The target is a thioredoxin domain-containing protein from Gammaproteobacteria.

Target sequence: MTKPYKGLLFLLLFAALSVWADEATKKSAAQNAKPKWYSTDTDGKPRIHLYFFGLKRCPHCREAKPFLPKLTESYPWLQLHQLELMGNRDNINLYIKMAKSLGKEARSVPAFLFCEKMRVGYGGENTTGAMLKQQLEACYQQRAQRLNPMPQRKKTE

Starting nanobody, numbered sequentially along the chain: QVQLVESGGGLVQAGGSLTLSCVASGRTSDISAMGWFRQAPGKEREFVAAISWDSGSTNYADSVKGRFTISRDDAKNTVYLQMNSLKPEETAVYYCAAGPFRVYMDESKLYIYWGQGTQVTVSS

Co-folded model of the target and the binder:
């Protein structure tokens, strides 16, 4: 009875330490995480990250919200990050950091950040939305060429 | 980081005037707006006035329009709130705030830097 409980107690201690280590690792990684413009899926194909910064009370942000799921439905390679700014200091700081990395300032909403570009404003699906679709498609094709370049032949062959 | 220090609060009779000051220090390049909010005991914090750092555009709560004036001195990184014709219901702690956005300047949850507050007491 006591020997199995002592062994079980040691296992619980290791499991507890593993949980705390996992939480510390996740917190440290999140604090140091660099925002991604691109990633690669399990099939080796590119994934484009789109960051949408907005506010619930912002009329243009509300107009943009039904458009965002249409993008993810049209483009399986798109990773959407919808980031509410109201009362969220981490999202505000992320917006500032990403804008600064592009030589821009995080002053207004809505903002669309993707493919190392920043677009502020939303004028509707047939204007801003069409432009976003075109830019996302071009970005994906260019990224796909980088991940899957044509082989180069030697001249002597 | 940005630090904000308020001054100029105190006791004043109804109908009197006060000027509040807020000095910003540190990395002020991240600021696009500065403003004043106030909180009376048992009440929610409310917007008073704000000024855009870039354009100088101002915004006022309806309750203070025509009586309060917000202004700035870029050389001193200072924002002023001139309060005239003060009413007893304006007794509150007044907070200076600063944030990155030049839109929705009346929204306290978009300000990321806050002062410790200065008490204004308006006696009847």
């Amino acid at each position: 009875m006591t020997k199995p409980y002592k062994g079980l107690l040691f296992l619980l201690l290791f499991a507890a330490l593993s949980v705390w280590a996992d939480e510390a690792t996740k917190k440290s990684a999140a604090q140091n995480a660099k925002p991604k413009w691109y990633s690669t899926d399990t099939d080796g194909k590119p994934r484009i990250h789109l960051y949408f910064f907005g506010l619930k009370r912002c009329p243009h942000c509300r107009e943009a919200k039904p458009f965002l799921p249409k993008l993810t439905e049209s483009y399986p390679w798109l990773q959407l990050h919808q980031l509410e700014l109201m009362g969220n200091r981490d999202n505000i700081n992320l917006y500032i950091k990403m804008a600064k990395s592009l030589g821009k300032e995080a002053r207004s909403v809505p903002a669309f950040l993707f493919c190392e570009k920043m677009r502020v404003g939303y004028g509707g699906e047939n204007t801003t939305g069409a432009m976003l679709k075109q830019q996302l498609e071009a970005c994906y094709q260019q990224r796909a060429q980088r991940l899957n370049p044509m082989p180069q032949r030697k001249k002597t062959e | 980081q940005v630090q904000l220090v308020e001054s100029g609060g105190g006791l004043v009779q109804a109908g009197g005037s006060l000027t509040l000051s807020c000095v910003a220090s540190g990395r002020t390049s991240d600021i696009s707006a500065m403003g004043w909010f106030r909180q009376a005991p048992g009440k929610e914090r409310e917007f008073v006035a704000a000024i855009s750092w870039d354009s100088g555009s101002t915004n006022y709560a309806d309750s203070v329009k025509g009586r309060f004036t917000i202004s700035r001195d870029d050389a001193k990184n200072t924002v002023y709130l001139q309060m005239n014709s003060l009413k007893p219901e304006e007794t509150a702690v007044y907070y200076c705030a600063a944030g990155p956005f030049r839109v929705y300047m009346d929204e306290s949850k978009l300000y990321i830097y806050w002062g410790q507050g200065t008490q204004v007491t308006v006696s009847s």

All structures and binding effects here are computed, not measured.

If P100E is introduced, the predicted verdict for binding is a large impairment. P100, in the binder's CDR3, rests against I96 on a target helix, and with glutamate there the binder cannot be placed reliably. A charge beside a hydrophobic side chain is a plausible cause, as is losing proline's restraint on the loop. The starting nanobody remains the template, meaning the best design so far, on which each trial builds.

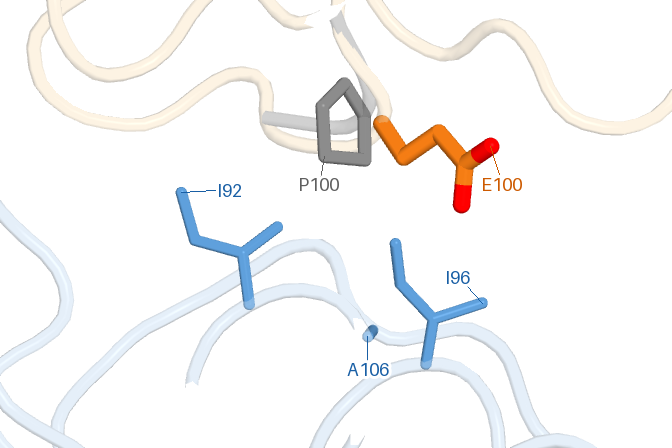
P100E near target I92, I96 and A106, with the old side chain in gray, the new one in orange and target residues in blue. Only one of the repeated predictions is pictured each time, with dashes for its possible hydrogen bonds; the text counts only contacts that most of the models share.

Variant F101Y gives a large loss in predicted affinity. The CDR3 phenylalanine sits among target L85, I92, Y95, A106 and R107, whereas the tyrosine variant has no dependable binding mode. Tyrosine adds only a hydroxyl, so this largely nonpolar site may lack either the room or a hydrogen-bond partner for it.

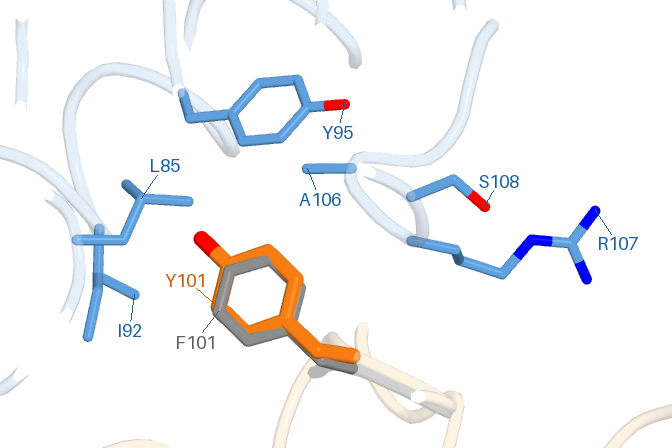
F101Y among target L85, I92, Y95, A106, R107 and S108.

Benchmarked against the template, the E107M variant ranks far lower for predicted binding. Binder E107, also in CDR3, forms a salt bridge with target R57 and leans on target M86. With methionine, the modelled complex becomes uncertain. Methionine could in principle supply the packing but not the charge, which suggests that the salt bridge matters.

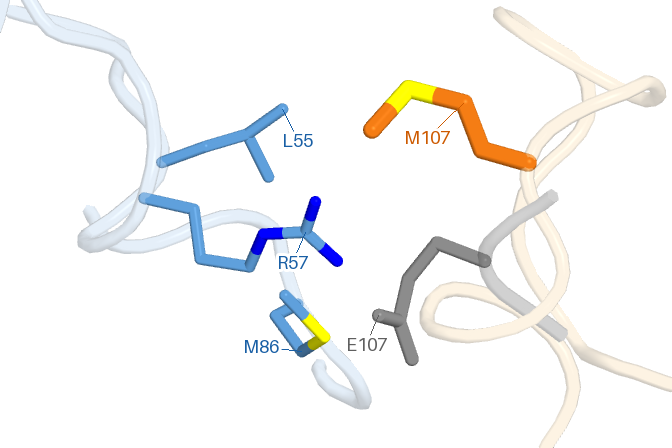
E107M beside target L55, R57 and M86.

Think of R102K+K109E as a major downgrade to predicted binding. In CDR3, R102 lies against target R107 despite their like charges, and their backbones share a hydrogen bond. Binder K109 touches target M86 and G87 and has its own backbone bond to G87. The double mutant finds no trustworthy placement. Backbone bonds need no particular side chain, so altered packing or loop shape may be responsible, but the two mutations cannot be separated.

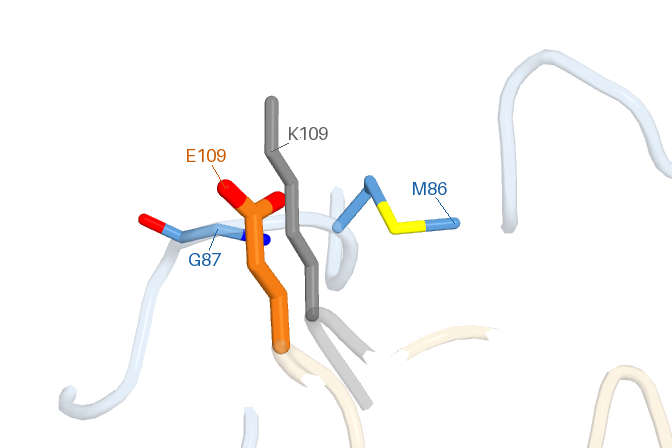
K109E next to target M86 and G87.

With F101L in place, the binder is predicted to outbind the template. Leucine gives up the ring's contacts with target L85, I92, Y95 and A106, keeps R107 and adds S108, while binder P100 gains a contact with target I92. Since tyrosine fares badly here, one reading is that space is tight and a smaller side chain lets the loop settle better. F101L is carried forward.

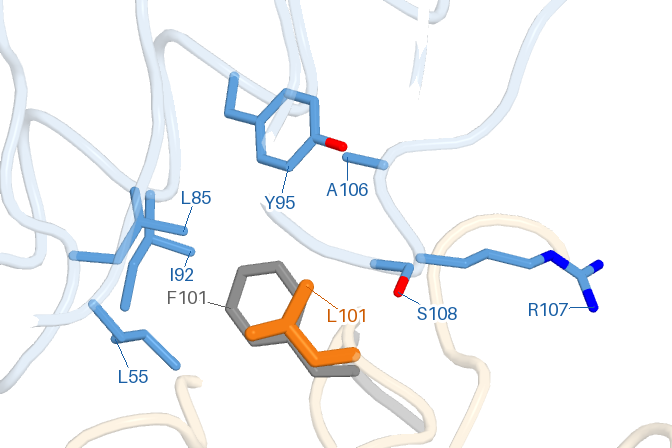
F101L amid target L85, I92, Y95, A106, R107 and S108.

If K109T+L110K is introduced, expect binding to be severely impaired. Binder K109 holds target G87 through packing and the backbone bond, and binder L110 nestles against target L55, L85 and M86. No convincing complex emerges for the variant. Pushing a lysine into that hydrophobic patch looks costly, although a beta-branched threonine could also disturb the neighboring backbone.

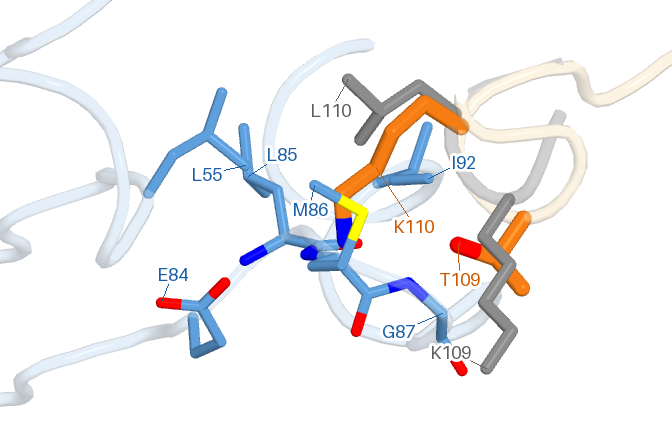
K109T+L110K laid onto the template's pose, near target L55, L85, M86 and G87.

Variant L110I brings a loss in predicted affinity. Where leucine reaches target L55, L85 and M86, isoleucine keeps only M86. The rest of the loop adjusts: binder L101 trades target S108 for L85 and Y95, binder Y104 gains a hydrogen bond to the backbone of target R57, and binder E107 loses its packing against that arginine. The isomers are similarly hydrophobic, so shape is the likely issue, and the template keeps leucine.

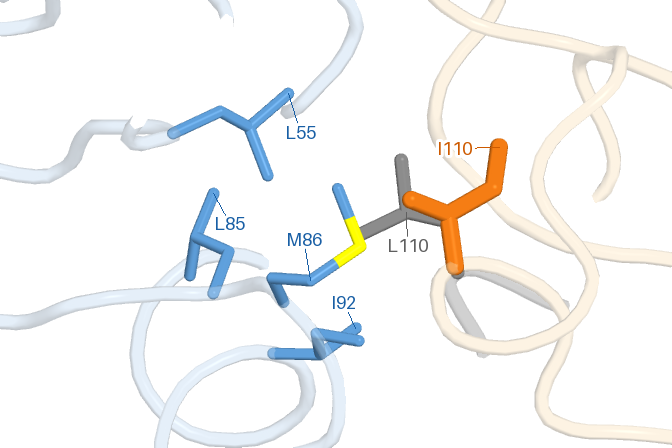
L110I against target L55, L85, M86 and I92.

Set against the template, E107Q+L110P ranks far lower for computed binding. Glutamine removes the charge that pairs with target R57, while proline replaces the leucine covering target L55, L85 and M86 and constrains the backbone. Either could be enough, and the variant's position is too uncertain to read new contacts from.

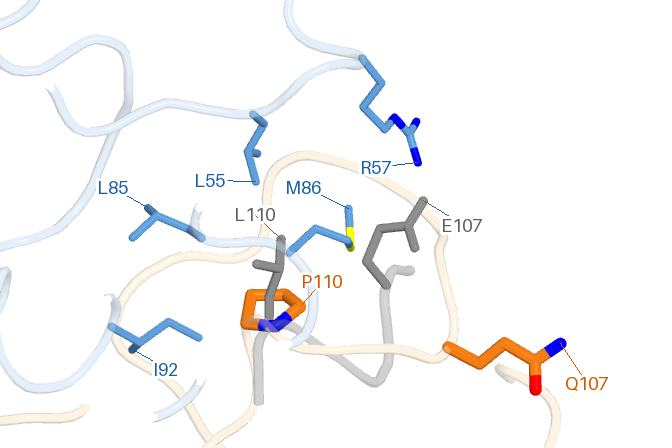
E107Q+L110P overlaid on the template's pose, with target L55, R57, L85 and M86.

Think of E107Y as a steep downgrade to modelled binding. The template's glutamate lies along target R57 and M86 and pairs with the arginine's charge, but with tyrosine there is no well-defined complex. An aromatic ring can stack on arginine, yet it seems no better a substitute than methionine. Every replacement tried here removes the negative charge, which is the simplest explanation.

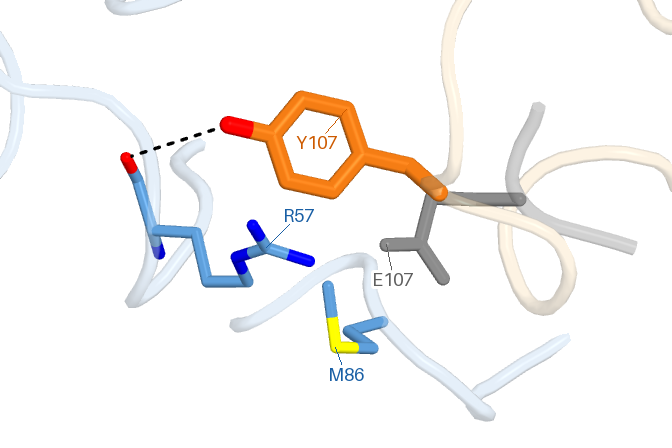
E107Y beside target R57 and M86.

With Y104H+L110M in place, the binder is predicted to fall far short of the template. Y104 in CDR3 covers target L55, R57 and C58, and binder L110 also touches L55, along with target L85 and M86. The variant cannot be positioned with confidence. Histidine is smaller and more polar than tyrosine, and methionine is more flexible than leucine, so either may loosen the fit.

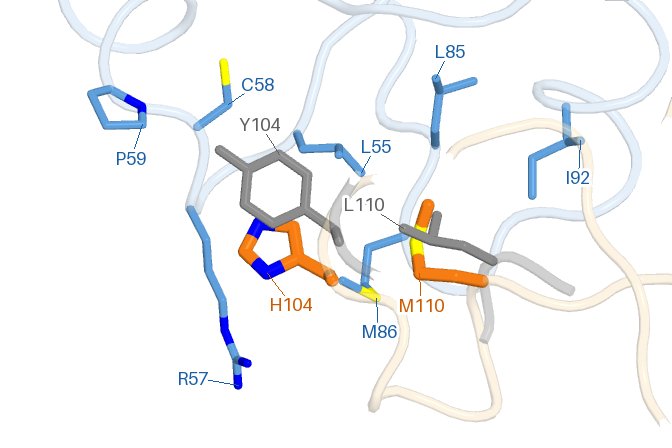
Y104H+L110M with target L55, R57, C58, L85 and M86.

If S32G is introduced, the computed verdict for binding is an improvement. S32 in CDR1 presses against target R107, whereas glycine only grazes it, and the backbone of binder I31 gains a hydrogen bond to that arginine. Binder L101 loses its contact with target S108, and the charge of binder R102 no longer sits close to target R107. Removing the side chain may give CDR1 the room or flexibility to offer its backbone. S32G joins F101L in the template.

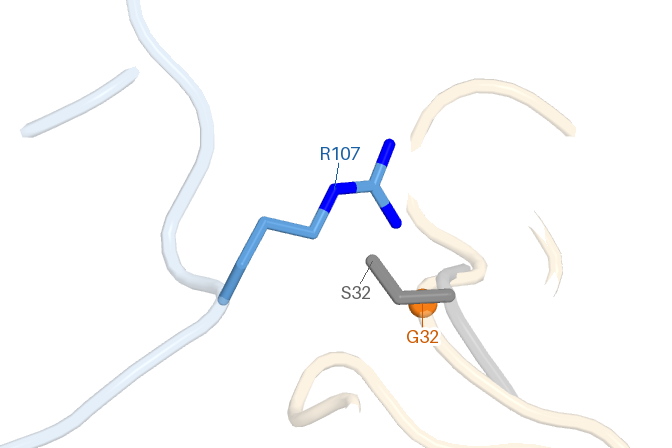
S32G next to target R107.

Variant S55G+D106E yields a gain in predicted affinity. Position 55 in CDR2 has no lasting contact with the target as either serine or glycine. D106 in CDR3 pairs with target R57 in the starting design but has no steady partner in the current template, and glutamate restores that salt bridge. Its extra methylene plausibly helps it reach, although an indirect contribution from S55G cannot be excluded. Both mutations are carried forward.

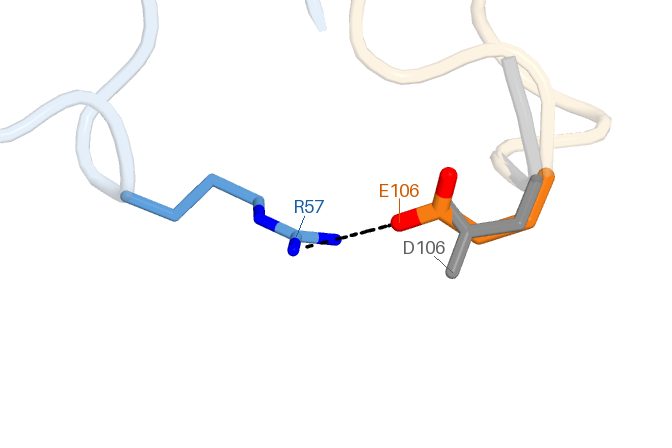
D106E beside target R57.

Benchmarked against this template, G32L+Y104H ranks far lower for predicted binding. Binder G32 just brushes target R107, binder Y104 lies across target L55, R57 and C58, and the variant has no reliable bound arrangement. Leucine may crowd the arginine where glycine leaves room. Y104H appears in another poor variant too, but it is never tested alone, so the blame stays unassigned.

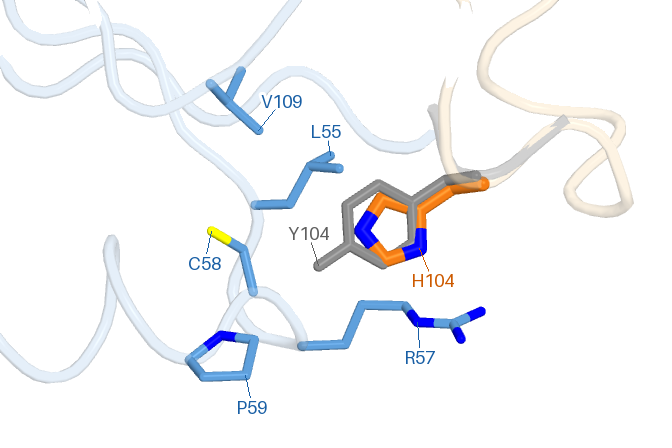
Y104H laid onto the template's pose, near target L55, R57, C58, P59 and V109.

Think of K109Y as a large downgrade to expected binding. The lysine lies against target M86 and G87, with its backbone bonded to G87, and the tyrosine variant gives no credible placement. Glutamate and threonine also fare badly here, though only alongside other mutations. A slender, flexible, positive side chain may suit this spot, but the contacts do not establish why.

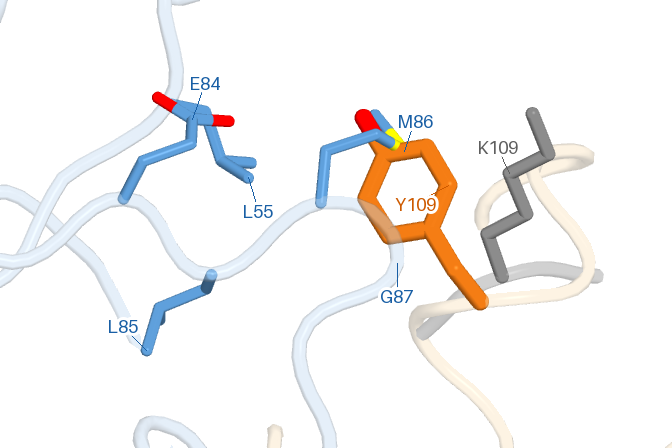
K109Y superimposed on the template's pose, near target E84, L85, M86 and G87.

With R27L+Y104L in place, the binder is predicted to underperform the template by a wide margin. R27 in CDR1 sits near the like charge of target K100, which leucine hardly reaches. At binder position 104, leucine keeps target R57 but loses L55 and C58, while binder L101 picks up target L85. Relieving a repulsion should be harmless in itself, so the missing ring is the likelier cause, though this trial does not isolate it.

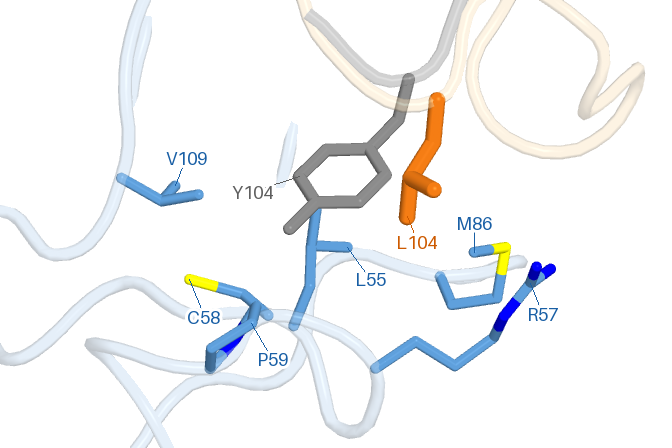
Y104L among target L55, R57, C58 and P59.

If V103Y is introduced, the predicted verdict for binding is essentially no change. V103 in CDR3 only skims target R107 and S108. Tyrosine settles against S108, and binder D30 gains a contact with target I96. The added contacts bring no clear benefit, so the template keeps valine.

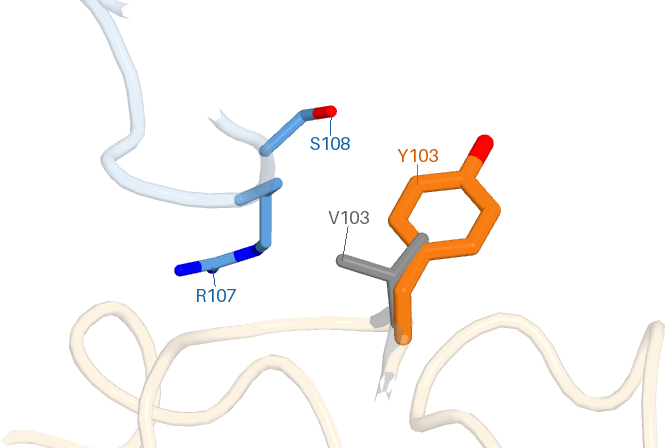
V103Y near target R107 and S108.

The best design overall is S32G+S55G+F101L+D106E, which ranks far above the starting nanobody for predicted binding and has a confidently modelled interface.

Final sequence: QVQLVESGGGLVQAGGSLTLSCVASGRTSDIGAMGWFRQAPGKEREFVAAISWDGGSTNYADSVKGRFTISRDDAKNTVYLQMNSLKPEETAVYYCAAGPLRVYMEESKLYIYWGQGTQVTVSS

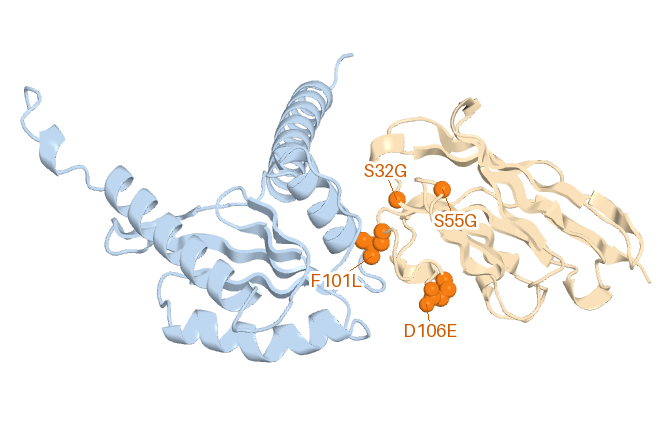
The whole final complex, with the target in pale blue, the binder in pale orange and the side chains that differ from the start as orange spheres.

Against this target, the predictions favor an interface carried mostly by CDR3. They favor glutamates at binder positions 106 and 107, both paired with target R57, together with tyrosine at 104 over target L55, R57 and C58 and leucine at 110 on target L55, L85 and M86. Proline suits binder position 100, beside target I92 and I96, leucine is preferred to either aromatic residue tried at 101, and lysine suits 109, beside target M86 and G87. Binder I112 contacts target R89 and I92, and binder D30 pairs with target K100, but neither is tested.

Around target R107, the predictions favor backbone hydrogen bonds, which come from binder S29, I31, P100 and R102 in the final design, with glycine at binder position 32 probably making room. Like charges remain close in that design, binder R27 to target K100 and binder R102 to target R107, so they appear tolerable. For predicted binding, avoid removing the negative charge at binder 107, putting a charge against the hydrophobic surfaces facing binder 100 and 110, placing tyrosine at 101 or 109 and, less certainly, shrinking Y104. Even conservative swaps such as F101Y and L110I carry a predicted cost, so a side chain's shape appears to matter alongside its chemical class.